# Side-chain replacements in a minibinder against an ABM domain-containing protein

The target is an ABM domain-containing protein from Alphaproteobacteria.

Target sequence: MTRPQTDGYVVVVEFLVRGDLLNQFREAMMENAATSLRDEPGCSVFDVCQDSEQPERIHLYEVYGSRADFDFHLKSAHFLSFNEASQPWVLEKKVQTFERIAAPSGGH

Starting binder sequence: NLVEDVFKKLEELEEAVEKFAERSEDRRKIRMLKRMGREYKRLAEKIVKKYENTDDEEEKEMYEENLQTVESVVEEHVEEIKNQ

Folding the sequences together gives this model.
Amino acid sequence: MTRPQTDGYVVVVEFLVRGDLLNQFREAMMENAATSLRDEPGCSVFDVCQDSEQPERIHLYEVYGSRADFDFHLKSAHFLSFNEASQPWVLEKKVQTFERIAAPSGGH
Amino acid sequence: NLVEDVFKKLEELEEAVEKFAERSEDRRKIRMLKRMGREYKRLAEKIVKKYENTDDEEEKEMYEENLQTVESVVEEHVEEIKNQ
Repeated sequence: MTRPQTDGYVVVVEFLVRGDLLNQFREAMMENAATSLRDEPGCSVFDVCQDSEQPERIHLYEVYGSRADFDFHLKSAHFLSFNEASQPWVLEKKVQTFERIAAPSGGH
Repeated sequence: NLVEDVFKKLEELEEAVEKFAERSEDRRKIRMLKRMGREYKRLAEKIVKKYENTDDEEEKEMYEENLQTVESVVEEHVEEIKNQ
């Protein structure tokens, strides 16, 4: 067995949302996040953050066991439902992915 | 017909889940798969309703693509469940 190099697959998403649809976006996103944590064994973190000075900017921090676990998420009904409903609400979306090399707190 | 094809595939998913439930004692996974099926069906129904109520050709194409995505993903689940 080779030594492990990573401790998770990290996905960071940044949204700019139409201000008049921000409440709808947050409600849908919170449901998507909760469902992901409940129904996806490979999803261990799904943090939904809002910029304190620009509330229309929503930032996600997601951790999956592997890239395959993220692929499972992308095919899930709850993600597809969120994505379909939110398409007209989103002005900008940026997705970045990382291999997580450490989680120093150890309590997650 | 695209609409018919999507709902036929959703029926196949429901059948695959029921057959899995007959051979598995994993109650949590069975409930998860059944919920997944209902969620895909609900999503498809919403898209079809929008598709049938628009005259905009760009919107029609978008809804057709969304339905094709649902059909493709559902087919993958059917195949995965049958292989478990």

All structures and effects on binding described here are computed predictions, not measurements.

## The contacts from target Lys75 to Gln87

The first mutant carries Asn66→Arg in binder helix 3, where the asparagine only grazes target Glu84 and Gln87. Adding this replacement should make binding weaker. The mutant cannot be placed reliably on the target, so no contacts explain the loss. The starting design remains the parent, the best design so far and the basis of the next mutant.

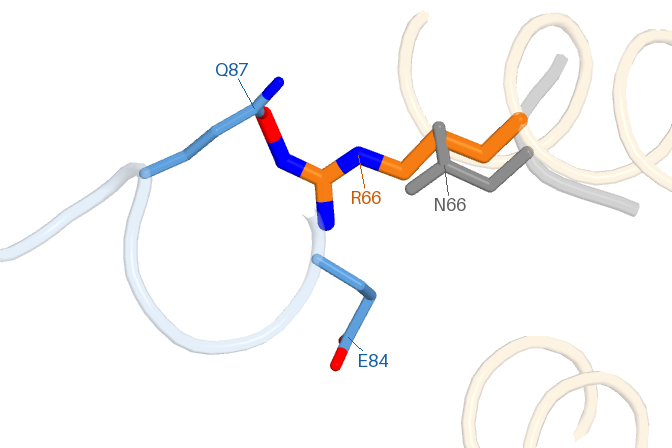
Binder Asn66→Arg beside target Glu84 and Gln87, with the old side chain gray, the new one orange and target residues blue. In every panel, a dashed line is a polar contact in that particular model; only those that persist from model to model count as bonds in the text.

Tyr40→Phe/Asn66→Arg pairs the same arginine with a replacement in helix 2, where Tyr40 lies against target Ser76 and Ala77 and hydrogen-bonds to the backbone of target Lys75. The computed result is far tighter binding, and this mutant becomes the parent. Phe40 rests on target Ala77 and Leu80, while Arg66 forms a salt bridge with target Glu84 and a hydrogen bond with Gln87. Binder His77 now bonds to the target Lys75 backbone, and binder Met32 and Arg35 gain packing against target Asp39 and Arg38, respectively. Since arginine alone is unfavorable, Phe40 makes the difference, probably because a ring without a hydroxyl settles better on the nonpolar patch.

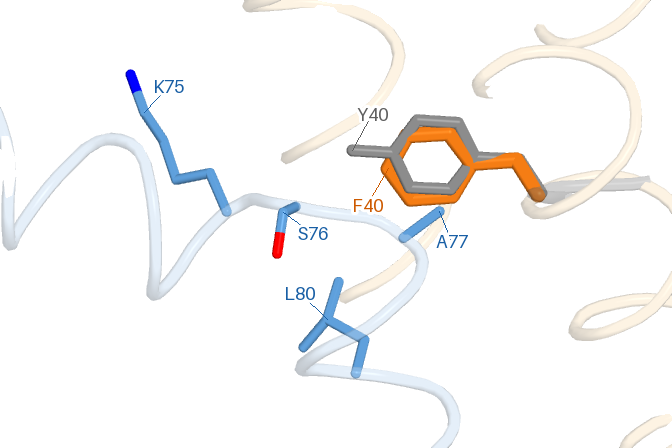
Binder Tyr40→Phe with target Lys75, Ser76, Ala77 and Leu80.

Glu39→Met/Leu43→Ile alters two residues of helix 2. Binder Glu39 sits near the like charge of target Asp39, and Leu43 leans on target Leu80 and Glu84. The mutant is predicted to associate far less readily than the parent. Met39 touches target Ala77 and His78, Ile43 meets target Ala77, Leu80 and Ser81, and binder Glu80 loses a salt bridge to target Lys75. Isoleucine branches close to the backbone and may shift the helix against the target, but either replacement could be responsible.

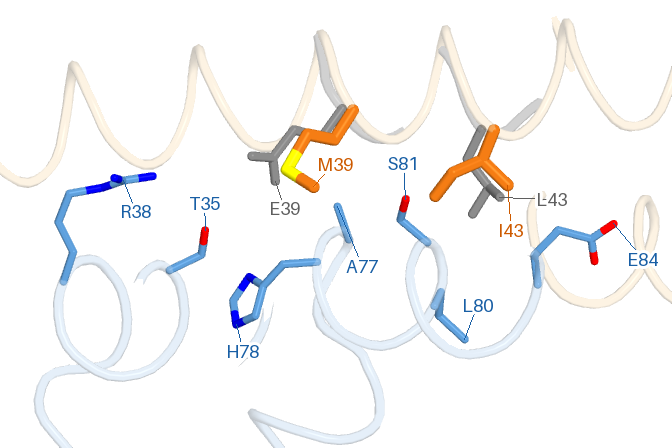
Binder Glu39→Met/Leu43→Ile with target residues including Ala77, His78, Leu80, Ser81 and Glu84.

Phe40→Ile/Val73→Trp changes two neighbors of target Leu80. Phe40 also covers target Ala77, and Val73, in helix 3, also touches target Lys75. Together these replacements should weaken binding greatly. No dependable bound arrangement emerges. Losing the flat ring at position 40 and crowding position 73 are both plausible causes.

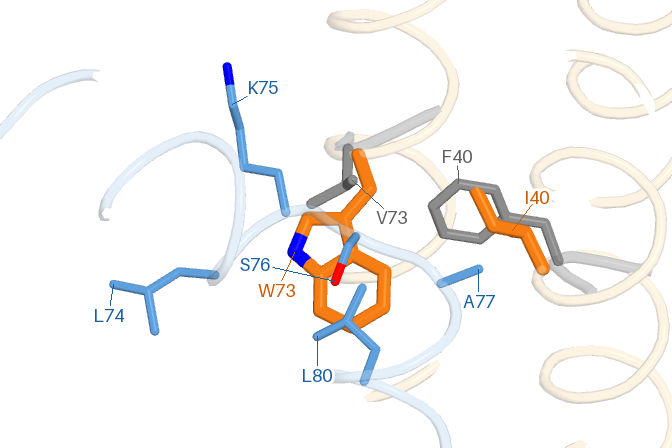
Binder Phe40→Ile/Val73→Trp laid onto the parent's pose, with target Leu74, Lys75, Ser76, Ala77 and Leu80.

In Val3→Ile/Arg66→His, the helix 1 valine has no lasting target contact, whereas the arginine engages target Glu84 and Gln87. Computed binding is essentially unaltered, and the parent is kept. Ile3 stays out of contact. His66 retains the packing on Glu84 and the hydrogen bond to Gln87 without the salt bridge, which suggests that a full positive charge is dispensable here.

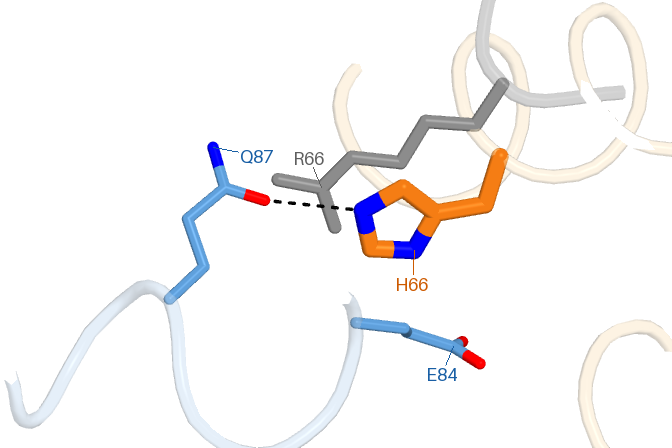
Binder Arg66→His with target Glu84 and Gln87.

## The charged edges and the nonpolar center

Arg35→Met/Phe40→Val returns to helix 2. Binder Arg35 forms a salt bridge with target Asp39 and lies against target Arg38 despite their like charges, while Phe40 covers target Ala77 and Leu80. This mutant is expected to associate much less readily than the parent. Its position on the target is uncertain. It gives up both a charge and a broad ring, and their costs cannot be separated.

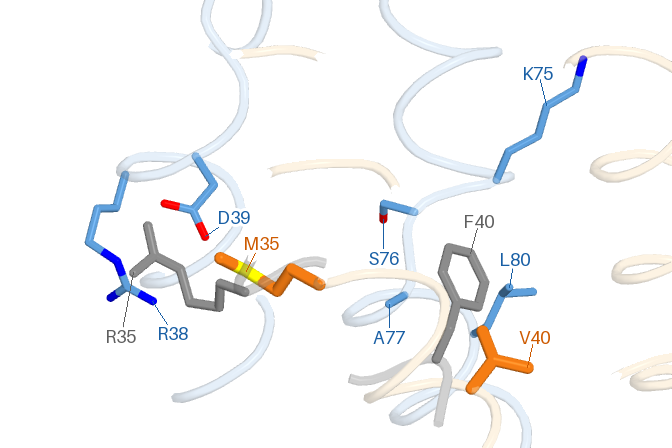
Binder Arg35→Met/Phe40→Val with target residues including Arg38, Asp39, Ala77 and Leu80.

The single replacement Arg35→Asp reverses the charge that faces target Arg38 and Asp39. It should make binding weaker. Asp35 holds no persistent contact with the target. The short acid probably cannot reach Arg38 well enough to make up for the lost packing and the lost salt bridge to Asp39.

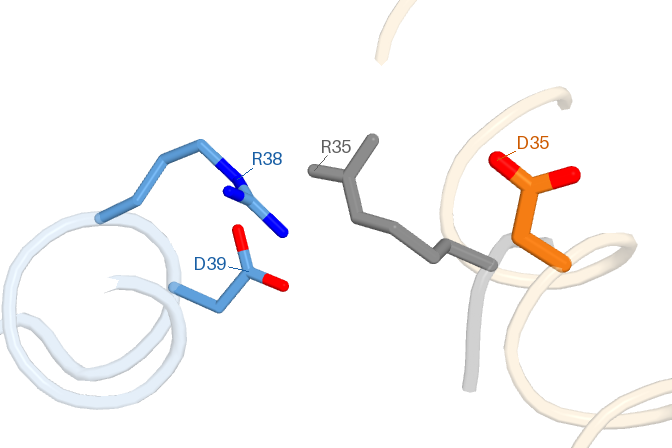
Binder Arg35→Asp with target Arg38 and Asp39.

Val73→Phe/Glu76→Asp lies in helix 3, where Val73 touches target Lys75 and Leu80 and Glu76 pairs with the charge of that lysine. The calculation gives weaker binding. Phe73 touches the same two residues and Asp76 keeps the salt bridge, but binder Glu80 loses its own bridge to Lys75. The larger ring may crowd the lysine, although this pair does not isolate its effect.

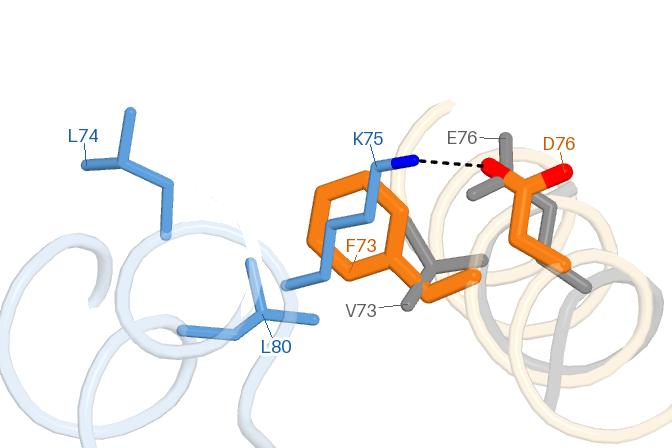
Binder Val73→Phe/Glu76→Asp with target Leu74, Lys75 and Leu80.

Glu39→Asp/Lys46→Leu shortens the helix 2 acid near target Asp39 and replaces a lysine that only brushes target Glu84. The mutant is predicted to associate less readily than the parent. The new aspartate skims target Ala77 and Ser81, and Leu46 scarcely reaches Glu84. The cost may be indirect, as binder Arg35 stops packing against target Arg38 and binder Glu80 loses its bridge to target Lys75.

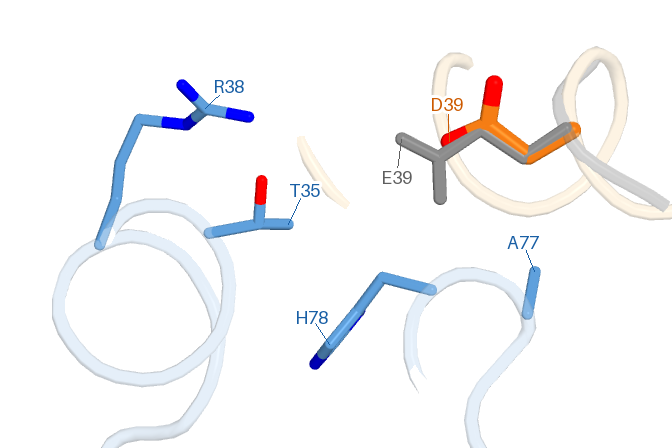
Binder Glu39→Asp with target Thr35, Arg38, Ala77 and His78.

Glu39→Asp/Phe40→Tyr shortens the same acid and restores the hydroxyl to the ring over target Ala77 and Leu80. Adding both should make binding far weaker. There is no trustworthy complex to inspect, but the result agrees with the earlier preference for phenylalanine over tyrosine. The aspartate may also contribute.

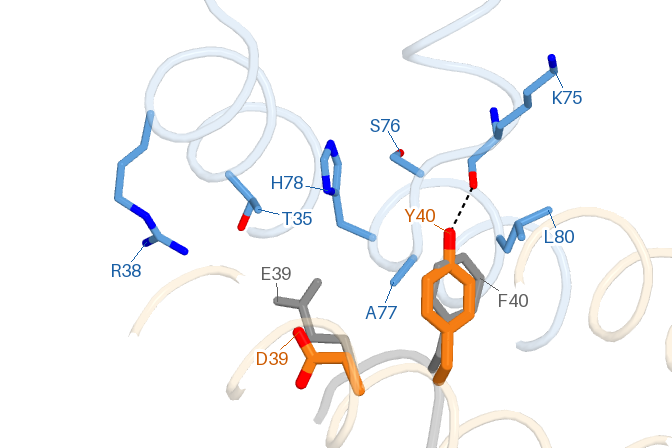
Binder Glu39→Asp/Phe40→Tyr with target residues including Arg38, Lys75, Ala77, His78 and Leu80.

## The surroundings of target Lys75

Val73→Ala trims the helix 3 side chain that touches target Lys75 and Leu80. Computed binding is tighter, and the mutant becomes the parent. Ala73 touches only Lys75, but packing appears elsewhere: binder Leu43 on target Ser81, binder Glu76 on target Lys75, and binder His77 on target Phe72. Binder Glu39 also ceases to lie near target Asp39. A small residue seems to let the helices seat more closely, consistent with the poorer predictions for mutants carrying phenylalanine or tryptophan here.

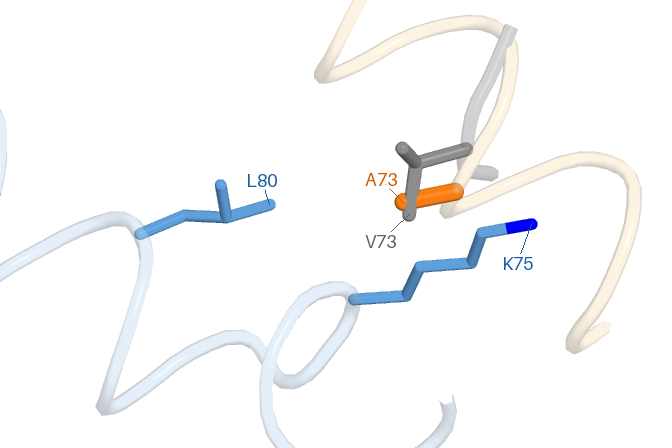
Binder Val73→Ala with target Lys75 and Leu80.

Phe40→His puts a smaller, polar ring in place of the one on target Ala77 and Leu80. The mutant is expected to associate far less readily than its Ala73 parent. His40 behaves like the original tyrosine, bonding to the target Lys75 backbone and touching Ser76 and Ala77 while leaving Leu80. Nearby contacts also rearrange, with binder Leu43 trading target Glu84 for Ala77. A hydrogen bond here apparently does not repay the loss of nonpolar cover over Leu80.

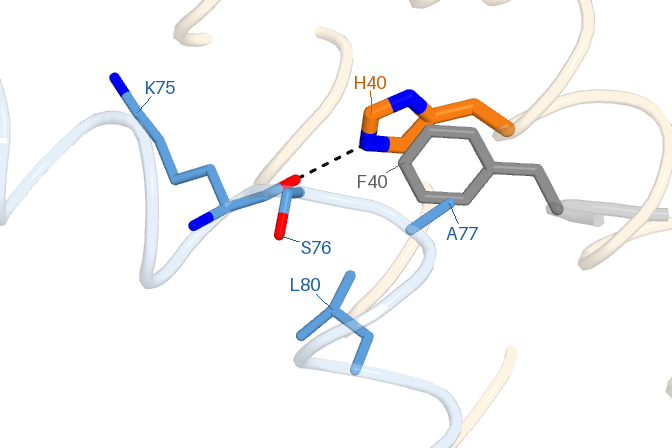
Binder Phe40→His with target Lys75, Ser76, Ala77 and Leu80.

Glu76→Asp/Glu80→Asn changes two acids in helix 3. Glu76 packs and pairs with target Lys75, while Glu80, in this parent, only grazes target Phe72. These replacements should make binding tighter, and both are carried forward. Asp76 keeps the packing and the salt bridge, Asn80 has no stable contact, and binder Arg66 regains packing against target Glu84. A shorter acid may hold the lysine with less loss of freedom, or shedding a spare charge may help. Asp76 also appears in the unfavorable Phe73 mutant, so it guarantees no gain.

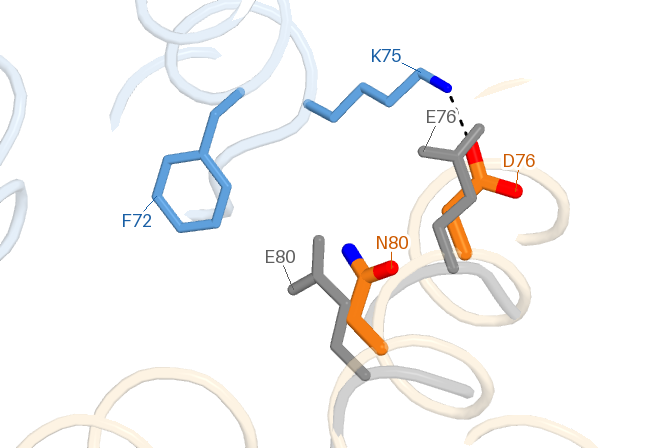
Binder Glu76→Asp/Glu80→Asn with target Phe72 and Lys75.

Met32→Tyr/Asp76→Gln replaces a helix 2 methionine lying on target Asp39 and the acid paired with target Lys75. The computed outcome is weaker binding. Tyr32 still touches Asp39, and Gln76 still lies against Lys75 but offers a hydrogen bond in place of the salt bridge. The missing charge is a likely cause, although the tyrosine may share responsibility, and binder Arg35 also loses its packing against target Arg38.

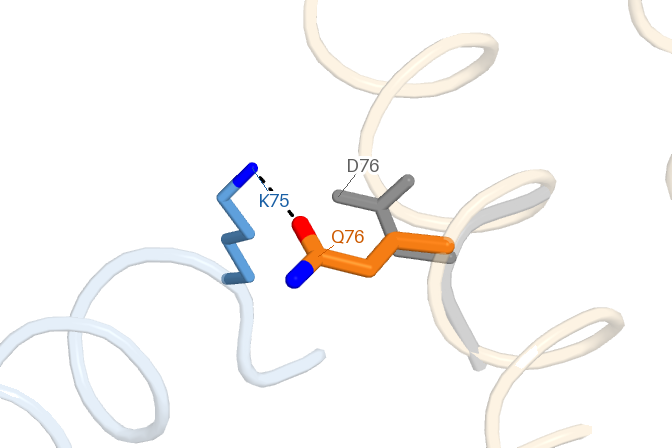
Binder Asp76→Gln with target Lys75.

## The binder surface beyond the contact face

Asp56→Ser falls in a binder loop that makes no regular contact with the target. The mutant is predicted to associate about as readily as the parent, which is retained. Ser56 is likewise out of contact. Binder Arg66 loses its packing against target Glu84, apparently at little cost.

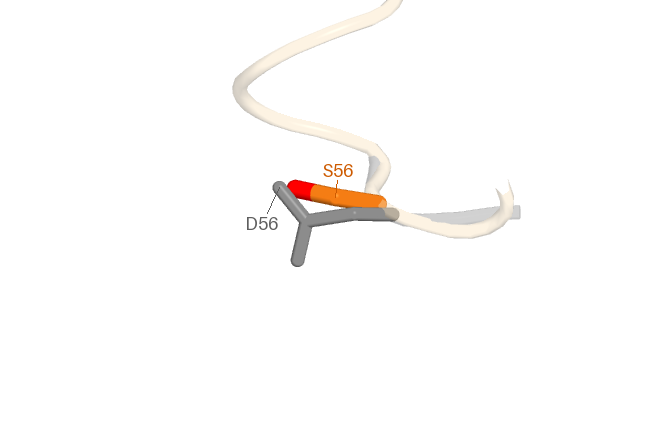
Binder Asp56→Ser, with no target residue near enough to be drawn.

Glu71→Leu exchanges an acid for a nonpolar side chain at a helix 3 position that does not engage the target. It should make no appreciable difference to binding and is not kept. Leu71 finds no partner either, so the added nonpolar surface presumably has nothing on the target to cover.

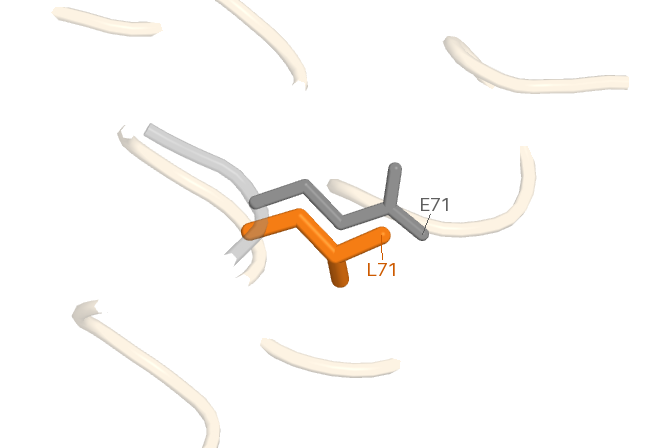
Binder Glu71→Leu, with no target residue within drawing range.

Lys8→Asn/Glu75→Ser removes a charge from each of binder helices 1 and 3, at positions without sustained target contacts. Computed binding is about the same, and the parent stands. Neither new residue engages the target, which probably explains the result, although binder Arg66 picks up packing against target Gln87.

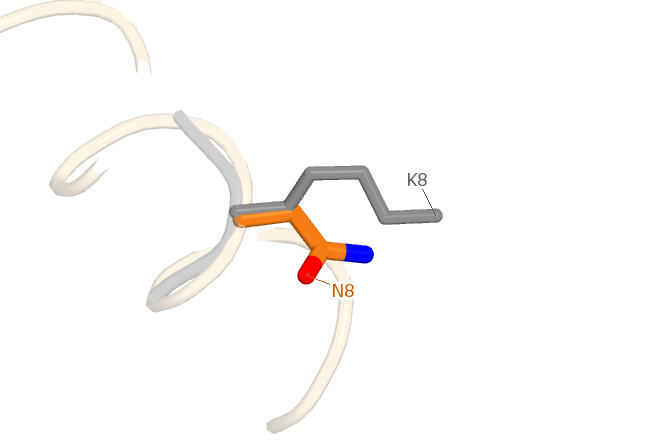
Binder Lys8→Asn, with no target residue close enough to show.

## The whole interface

The best design carries Tyr40→Phe/Asn66→Arg/Val73→Ala/Glu76→Asp/Glu80→Asn. It is predicted to bind far more tightly than the starting design, and its interface is modelled with confidence.

Final binder sequence: NLVEDVFKKLEELEEAVEKFAERSEDRRKIRMLKRMGREFKRLAEKIVKKYENTDDEEEKEMYEERLQTVESAVEDHVENIKNQ

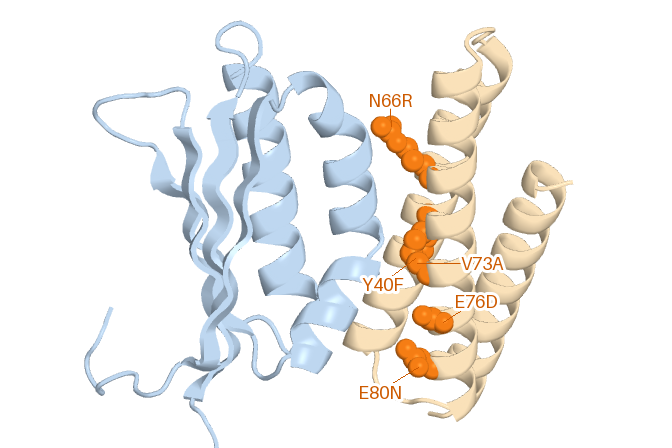
The final complex, with the target pale blue, the binder pale orange and the side chains that differ from the start as orange spheres.

The predictions favor a nonpolar center on binder helix 2, with Phe40 over target Ala77 and Leu80, and Leu43 against target Leu80, Ser81 and Glu84. On helix 3 they favor a small residue, alanine, at position 73. Nearby, binder His77 touches target Phe72 and bonds to the target Lys75 backbone.

Around this center, the favored design matches the target's charges. Binder Arg35 pairs with target Asp39, which binder Met32 also touches, and an acid at binder position 76 pairs with target Lys75. Binder Lys50 and Arg66 pair with target Glu84, supported by packing from binder Ile47, though histidine appears to serve about as well at position 66, where both side chains bond to target Gln87. Binder Glu39 lies on target Ala77 and His78 and bonds to Ser81. Every mutant that replaces it fares worse, though none does so alone.

The predictions argue against a polar ring at binder position 40 and against aspartate at 35. With less certainty, because the evidence comes from paired replacements, they also disfavor isoleucine or valine at 40, a bulky aromatic at 73 and a neutral residue at 76. The replacements tried at binder positions 3, 8, 56, 71 and 75 offer no evident gain in predicted binding.